# Side-chain replacements in a nanobody modelled against poly(3-hydroxybutyrate) depolymerase

Target, poly(3-hydroxybutyrate) depolymerase from *Craterilacuibacter* (possibly a single domain of it): MNEILVIRRHSLSRADAKQAAEAIAQALADEHALAYEWVDELVLHFMRSGVNGSLLLDEGQVTVRVRLGWLLIPFKSALEDAIHDYFDQHFSEH

Starting nanobody (VHH): QVQLQESGGGLVQPGGSLRLSCTASESTLKILIAGWYRQISGKERELVARIFSASGSADYSDSVKGRFTITRDNTKNTVYLQMNSLKRGDTAVYYCNAILLTFDSLEKIWGQGTQVTVSS

Computed backbone of the complex, before any changes:
């Protein structure tokens, strides 16, 4: 499995969820060298060599999906844990 | 490269129904959002409906709520727009749109459009 899938439910408005998502994206950029860009009002793209991922803002739900090249599989668990930690900091589940 | 093919447009009387379909050319892609936009002559392209693949939830514009229904058939890699109670103001070119996560990129792609004309 060379894919990370993190789904989190939340009670934020889409505007607040978008702010939280950008904070997560910035933390990933700062700590894991993942560049990011918004490609839609509800979709954020993550990239670096060997990493291709997305964050999708749904109503009451955020989905992160990251595909890793085979050379980056050893770092999968660390990146997945970081994403969970960032979600814990910026999103809450009721 | 992934292409979207729309079909199902045409001429219909007010109060009638049409079903649009949009099929992606490759079945292995991860569609994140798929939907329908329309361009009424002389106006900007506007959202009609979109469906989120992770949750299955859907957004509708206020002008079509209760009349249009968007659905997805993952086994056919197809998104449908059921348009009921059509009005003359629904006359437009309808475009399918999808945001996809590919092997090495994320792409926002558009179909070529299908004409819907509501007229007696």
């Amino acid at each position: 499995m060379n894919e990370i899938l993190v789904i989190r439910r939340h009670s934020l408005s889409r505007a607040d969820a978008k702010q939280a998502a950008e904070a997560i994206a910035q933390a990933l950029a700062d700590e894991h060298a993942l560049a990011y860009e918004w490609v839609d009002e509800l979709v954020l793209h993550f990239m670096r060599s060997g990493v291709n991922g997305s964050l999708l803002l749904d109503e009451g739900q955020v989905t992160v999906r990251v595909r890793l090249g085979w050379l980056l599989i050893p770092f999968k668990s660390a990146l997945e844990d970081a994403i969970h930690d960032y979600f814990d900091q910026h999103f809450s589940e009721h | 490269q992934v292409q979207l093919q729309e079909s199902g447009g045409g001429l219909v009387q007010p109060g009638g129904s049409l079903r649009l379909s949009c099929t992606a050319s490759e079945s292995t892609l991860k569609i994140l959002i798929a939907g329908w936009y329309r361009q009424i002559s002389g106006k900007e392209r506007e959202l009609v409906a979109r469906i989120f693949s992770a949750s299955g939830s859907a957004d509708y514009s206020d002008s079509v709520k209760g009349r249009f229904t968007i659905t997805r058939d993952n086994t056919k890699n197809t998104v449908y727009l059921q348009m009921n109670s059509l009005k003359r103001g629904d006359t437009a070119v309808y475009y399918c749109n999808a945001i996809l996560l590919t092997f090495d990129s994320l792409e926002k792609i558009w179909g070529q459009g299908t004409q819907v004309t509501v007229s007696s």

The site lay mainly on the target's strands and adjoining loops. It combined nonpolar side chains (V39, L42, V43, L56), a small and polar stretch (N52, G53, S54), acidic residues (D40, E41, D58, E59) and arginines (R14, R65, R67). In the starting design, CDR1 lay against V43, L56 and R65, CDR2 against the region around L42 and D58, and CDR3 across the surface from D40 to R67.

Residues are numbered sequentially along each chain, without an antibody numbering scheme, and all replacements were in the binder. Every structure and binding effect was computed, and none was measured.

## 1. L101->F

L101->F was a probable improvement in predicted binding over the starting design. In CDR3, L101 had rested against the target's G53, R65 and R67. Phenylalanine kept those contacts, reached N52 and S54, and made a backbone hydrogen bond to R67. A flat ring plausibly suited the space left by glycine and the flanking arginines. Elsewhere, binder R50 gained contact with target L42, while binder K30 and A54 eased away from R65 and T63. The replacement was carried forward.

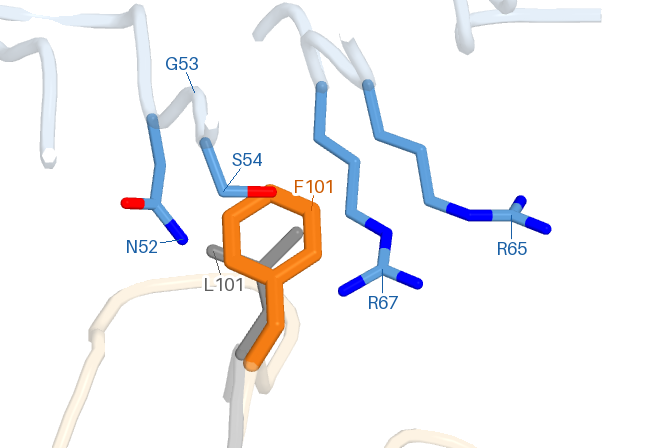
L101->F beside target N52, G53, S54, R65 and R67, with the old side chain gray, the new one orange and target residues blue. Each close-up shows one of several predicted models, with close polar atoms joined by dashes; the text follows the consensus of the predictions, so the two can differ.

## 2. I33->L + F52->H

This mutant may well bind less tightly than the best design so far, according to the prediction. In CDR1, L33 exchanged isoleucine's contact with target L56 for one with L42, keeping V43. In CDR2, H52 hydrogen-bonded to target D58 but lost the phenylalanine's contacts with L42 and L56. Reduced cover of L56 may have outweighed the polar gains, which included a bond from binder K108 to the target's V39 backbone.

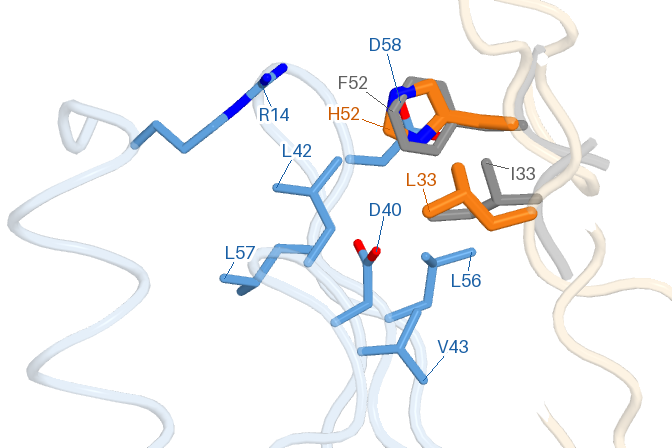
I33->L + F52->H near target L42, V43, L56 and D58.

## 3. A54->P

Here A54->P kept predicted binding about steady. The CDR2 alanine had only grazed the target's L56, D58, Q61 and T63, and proline grazed T63 alone. This peripheral position appeared to tolerate a more rigid backbone without profiting from it, and the replacement was not adopted.

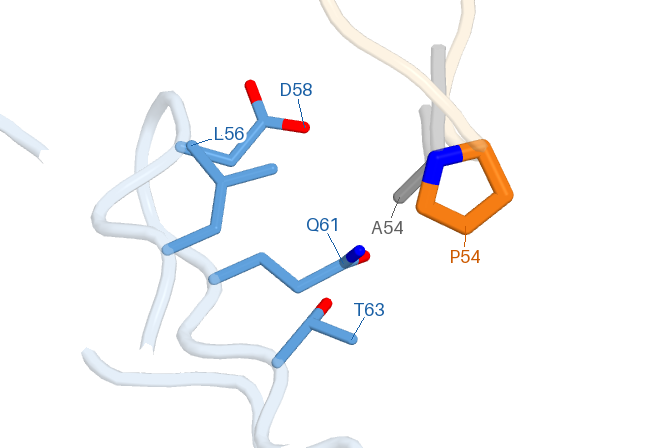
A54->P near target L56, D58, Q61 and T63.

## 4. F101->L + F103->A

For this mutant, the modelled interface bound worse. Restoring leucine at 101 gave up the contact with target S54 and the backbone bond to R67. Further along CDR3, F103 had lain against R67 and bonded through its backbone to target N52, whereas alanine only brushed them. The first mutant suggested that leucine explained some of the decline, but the share due to A103 was unresolved.

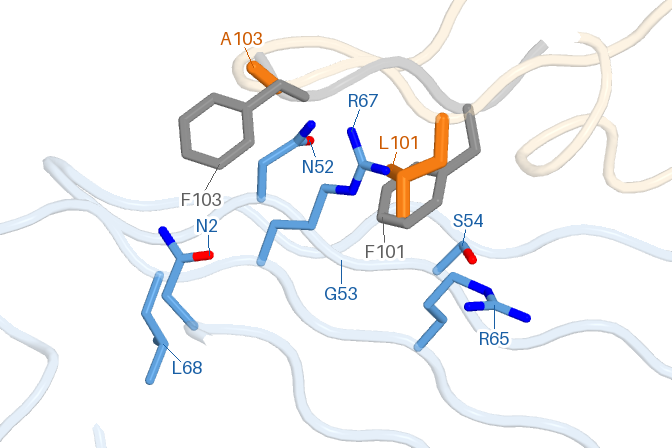
F101->L + F103->A near target N52, G53, S54, R65 and R67.

## 5. I99->M + S105->K

I99->M + S105->K was a probable large impairment of predicted binding. In CDR3, I99 had sat against the target's D40 and V43, and the S105 backbone had bonded to N52. The mutant could not be placed reliably on the target, so its contacts were unknown. Either long, flexible side chain might have disturbed the loop's fit.

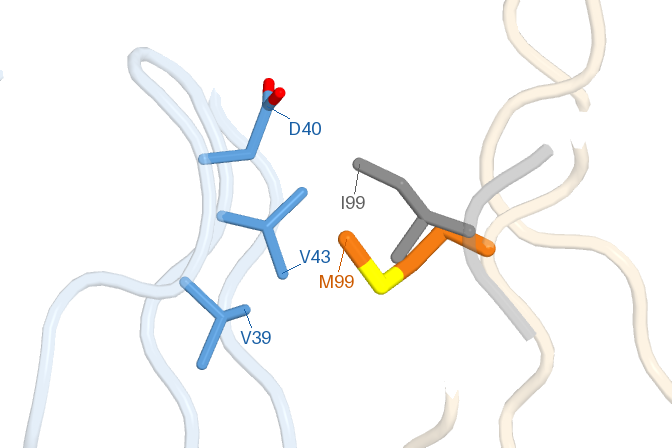
I99->M near target V39, D40 and V43.

## 6. F101->I + L106->I

This mutant was predicted to bind less tightly than the best design so far. In CDR3, I106 preserved leucine's contacts with the target's V39, V43, H45 and S54. By contrast, I101 merely skimmed S54, abandoning the surface the ring had covered. The backbone bonds from binder T102 and S105 to target N52 also disappeared. The contacts pointed toward position 101, although the replacements were not separated.

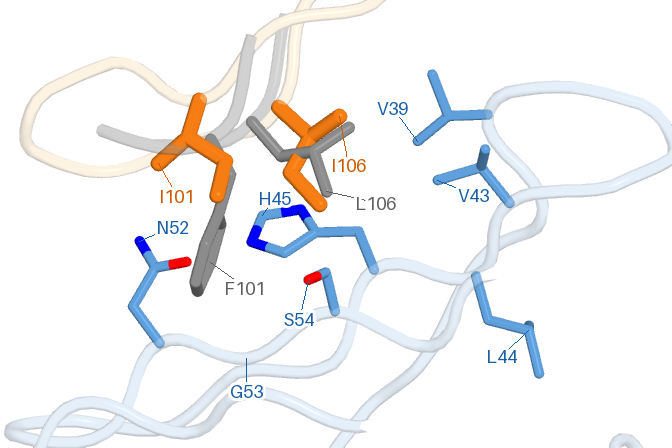
F101->I + L106->I near target V39, V43, H45, N52, G53 and S54.

## 7. F101->M + T102->F

Here F101->M + T102->F lowered predicted binding. Neither new CDR3 residue stayed in contact with the target, whereas F101 had covered the N52 to S54 stretch and the T102 backbone had bonded to N52 and R67. Binder F103 and S105 lost their bonds to N52 as well. A new salt bridge from binder D104 to target R67 apparently could not compensate, and a ring one position along did not stand in for F101.

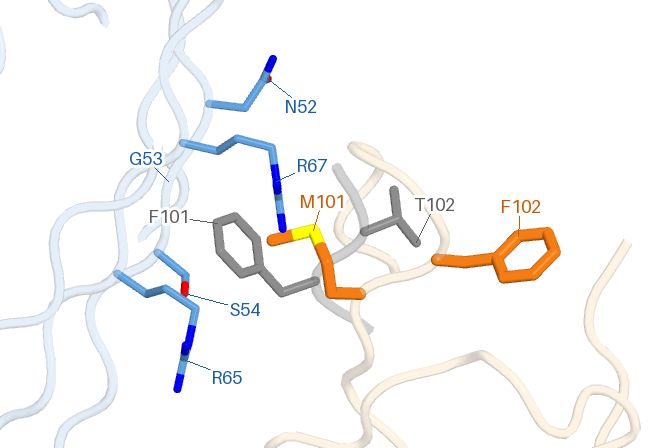
F101->M + T102->F near target N52, G53, S54, R65 and R67.

## 8. R50->V + I99->H

For this mutant, the interface was computed to bind far worse, and no dependable binding arrangement emerged. In CDR2, R50 had formed a salt bridge with target E41 and touched L42, despite lying near the positively charged R14. Valine could not supply that bridge, while histidine put a polar ring where I99 had met target V43. Either change could have been responsible.

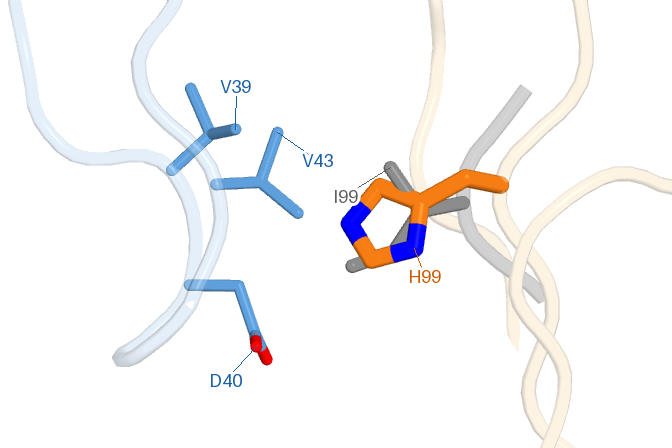
I99->H near target V39, D40 and V43, with the mutant laid onto the earlier design's pose.

## 9. F52->I + L106->G

F52->I + L106->G was a probable large impairment, with the model unable to settle on a bound position. F52 had covered the target's L42, L56 and D58, and L106 had covered V39, V43, H45 and S54. Shrinking both presumably weakened separate parts of the interface at once, and glycine may also have loosened CDR3.

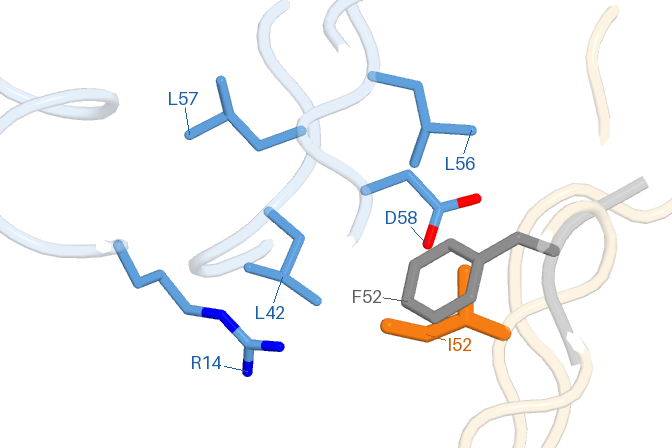
F52->I near target L42, L56 and D58.

## 10. F101->Y

Taken alone, F101->Y may well bind far less tightly than the best design so far, on the computed evidence. Tyrosine hydrogen-bonded to target S54, including its backbone, and still touched R65, but it lost N52, G53 and R67. Binder T102, F103 and S105 all lost their backbone bonds to N52, with only D104 gaining one. Accommodating the added hydroxyl probably shifted the ring and the loop with it, costing more than the new bonds returned.

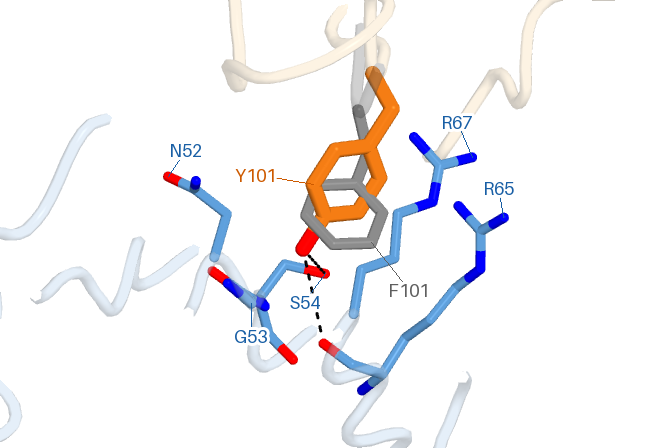
F101->Y near target N52, G53, S54, R65 and R67.

## 11. I99->L

Here I99->L sharply lowered predicted binding. Isoleucine had fitted against the target's D40 and V43, but the leucine mutant yielded no trustworthy complex. Because these residues are isomers, shape seemed to matter more than hydrophobicity, perhaps through isoleucine's branch next to the backbone. Methionine and histidine also lack that branch, so position 99 could have accounted for the declines in mutants 5 and 8.

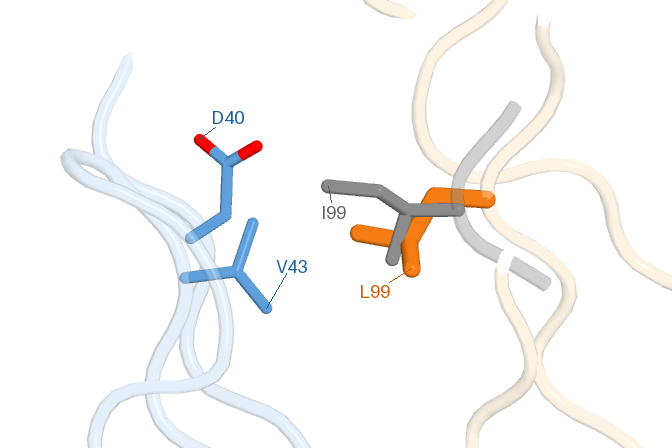
I99->L near target D40 and V43.

## 12. K30->R + L32->M

For this CDR1 mutant, the modelled interface bound about as well as before. K30 had been near the target's R65 and R67, and arginine still placed a positive charge near R67. M32 settled against target V43, S54 and L56, which leucine had only brushed. The contacts did not explain why the closer fit brought no net gain, and neither replacement was kept.

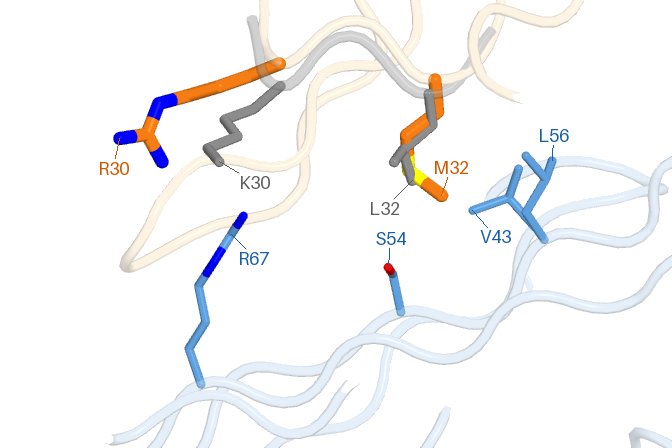
K30->R + L32->M near target V43, S54, L56 and R67.

## 13. T28->D + L106->T

T28->D + L106->T was a probable improvement in predicted binding. T106 gave up leucine's contacts with target V39 and V43, retained H45 and S54, and hydrogen-bonded to N52 and the G53 backbone. A small hydroxyl-bearing residue plausibly suited this polar stretch. Position 28, in CDR1, made no persistent contact before or after, though its new negative charge might have complemented the target's arginines.

Binder K30 regained contact with target R65, while R50 lost L42 and F103 lost its bond to N52. Neither replacement could be credited alone, and both were carried forward.

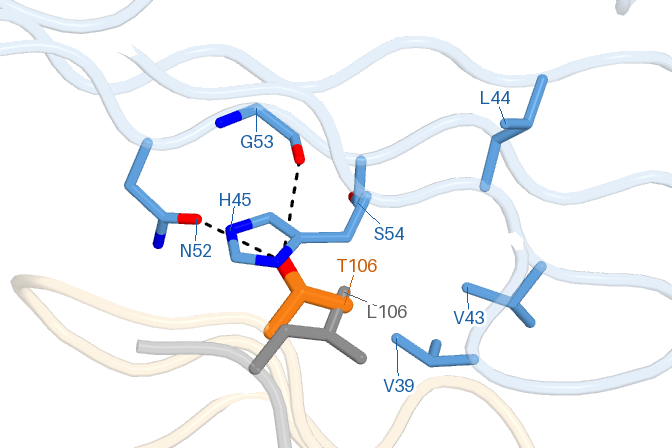
L106->T near target V39, V43, H45, N52, G53 and S54.

## 14. R50->S + S55->G

This mutant was expected to bind far less tightly than the best design so far, and its placement on the target was uncertain. In CDR2, R50 had paired with target E41, and S55 had bonded to D58 through both side chain and backbone. Serine removed the charge and glycine the hydroxyl, probably weakening the hold on both acidic residues. Any relief of repulsion from target R14 appeared insufficient.

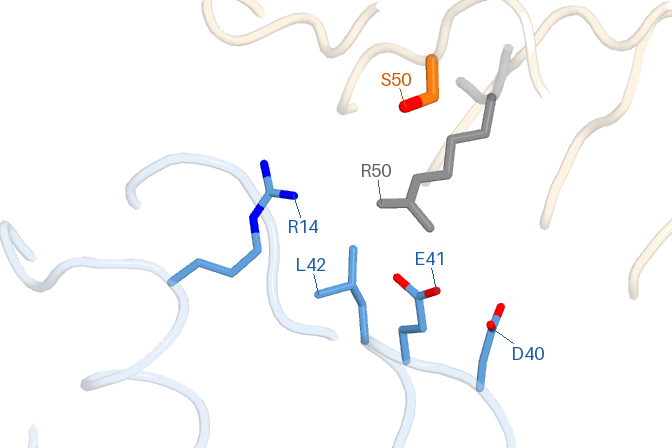
R50->S near target R14, D40, E41 and L42.

## 15. F101->G + D104->L

Here F101->G + D104->L greatly lowered predicted binding, leaving no reliable model of the complex. By this stage F101 lay across the target's N52 to S54 and R65 to R67, while D104 scarcely reached N52. Removing the ring was the likelier cause, given the other results at 101, but an effect of leucine on the CDR3 loop could not be excluded.

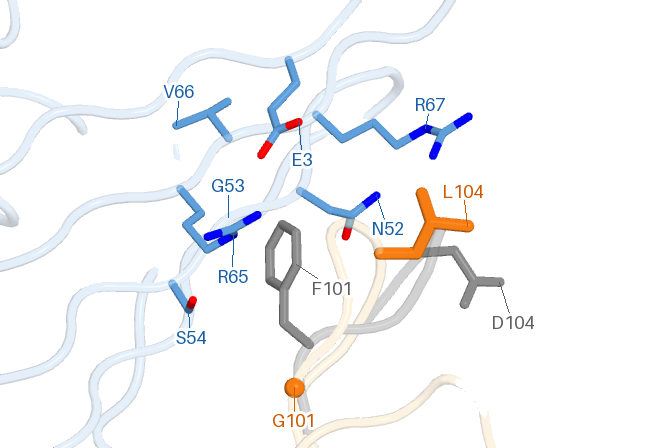
F101->G + D104->L near target N52, G53, S54, R65, V66 and R67.

## 16. A54->P + S57->R

For this CDR2 mutant, the interface was predicted to bind better. S57 had hydrogen-bonded to target D58. Arginine formed a salt bridge with it and extended along E59, suiting this acidic patch despite the nearby R14. P54 now rested against target T63, which alanine had only grazed. Binder S55 lost its backbone bond to D58, and binder D59 lost its salt bridge with R14.

Proline alone had been neutral in an earlier background, which suggested that arginine drove the gain, although the two may have cooperated. Both were carried forward.

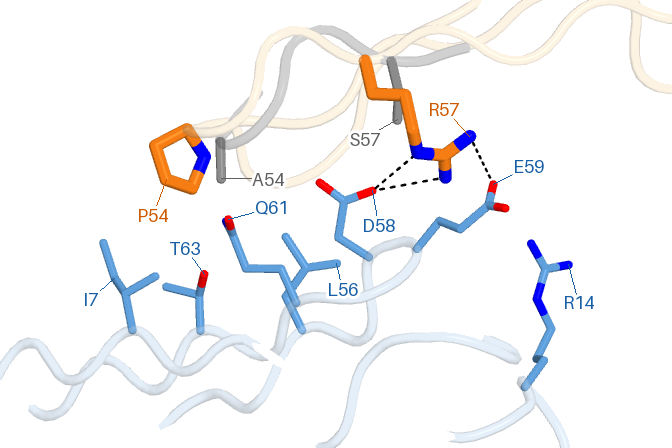
A54->P + S57->R near target R14, D58, E59 and T63.

## 17. R50->Y + F52->W

R50->Y + F52->W was a probable large impairment, and the prediction gave no credible bound arrangement. Tyrosine could not reproduce the salt bridge to target E41, and tryptophan may have been too bulky for the place F52 occupied against L42, L56 and D58. Their separate effects were unknown.

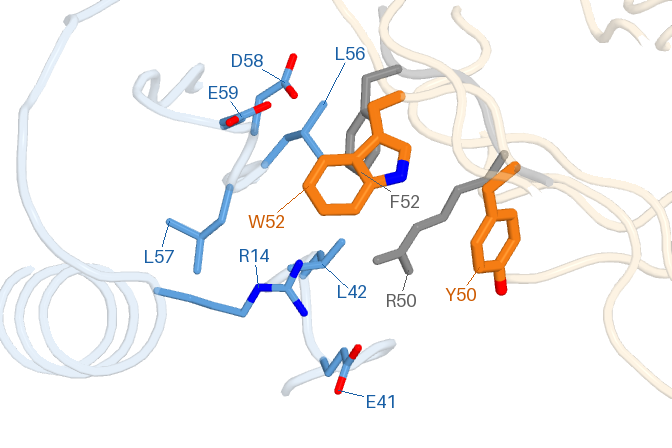
R50->Y + F52->W near target E41, L42, L56 and D58.

## 18. F52->L + F103->A

This mutant may well bind less tightly than the best design so far, as modelled. L52 retained contact with target D58 but no longer reached L42 or L56, and A103 only skimmed R67, against which the ring had lain. Binder R57 also lost its salt bridge with D58. As with histidine at 52, uncovering the target's leucines offered a plausible but unisolated explanation.

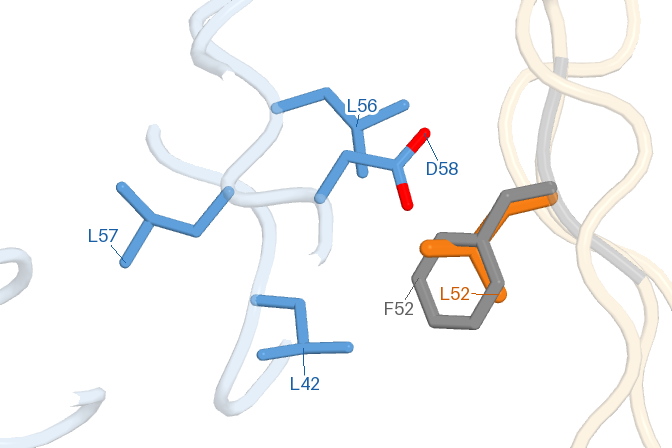
F52->L near target L42, L56 and D58.

## The final design

The best design overall was mutant 16, which carried T28->D + A54->P + S57->R + L101->F + L106->T and was predicted to bind far better than the start.

Final sequence: QVQLQESGGGLVQPGGSLRLSCTASESDLKILIAGWYRQISGKERELVARIFSPSGRADYSDSVKGRFTITRDNTKNTVYLQMNSLKRGDTAVYYCNAILFTFDSTEKIWGQGTQVTVSS

Its interface was modelled with confidence. In this complex, binder D28 formed a salt bridge with target R67 that had not been evident when the aspartate was introduced.

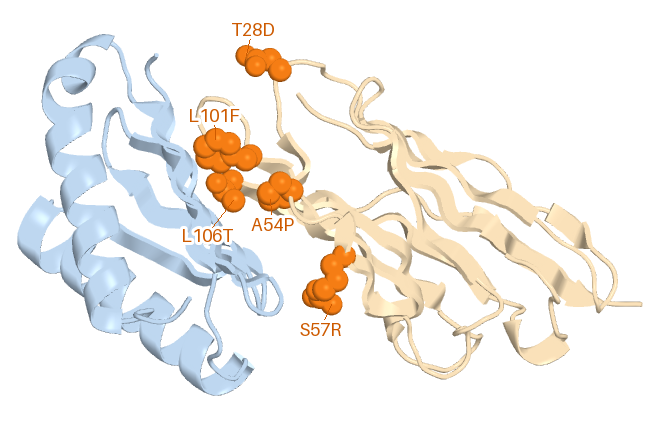
The whole final complex, with the target pale blue, the binder pale orange and side chains that differ from the start as orange spheres.

## What the predictions favored at this site

The clearest preferences were in CDR3, where single replacements supported phenylalanine at 101, over the target's G53 and between its neighboring polar and arginine side chains, and isoleucine at 99, against D40 and V43. Around these, the predictions favored a loop that kept backbone bonds to target N52, with threonine at 106 adding polar contacts and K108 pairing with target D40.

In CDR2, evidence from paired replacements favored phenylalanine at 52 over the target's L42 and L56, arginines at 50 and 57 facing E41 and D58, and serine at 55 bonding to D58. Proline was acceptable at 54, and an acidic residue at 28 in CDR1 suited target R67.

The predictions argued against even conservative changes at 99 and 101, against removing the charge at 50, and against smaller, larger or more polar residues at 52. They also disfavored new hydrogen bonds that came at the expense of the fit of F52 or F101.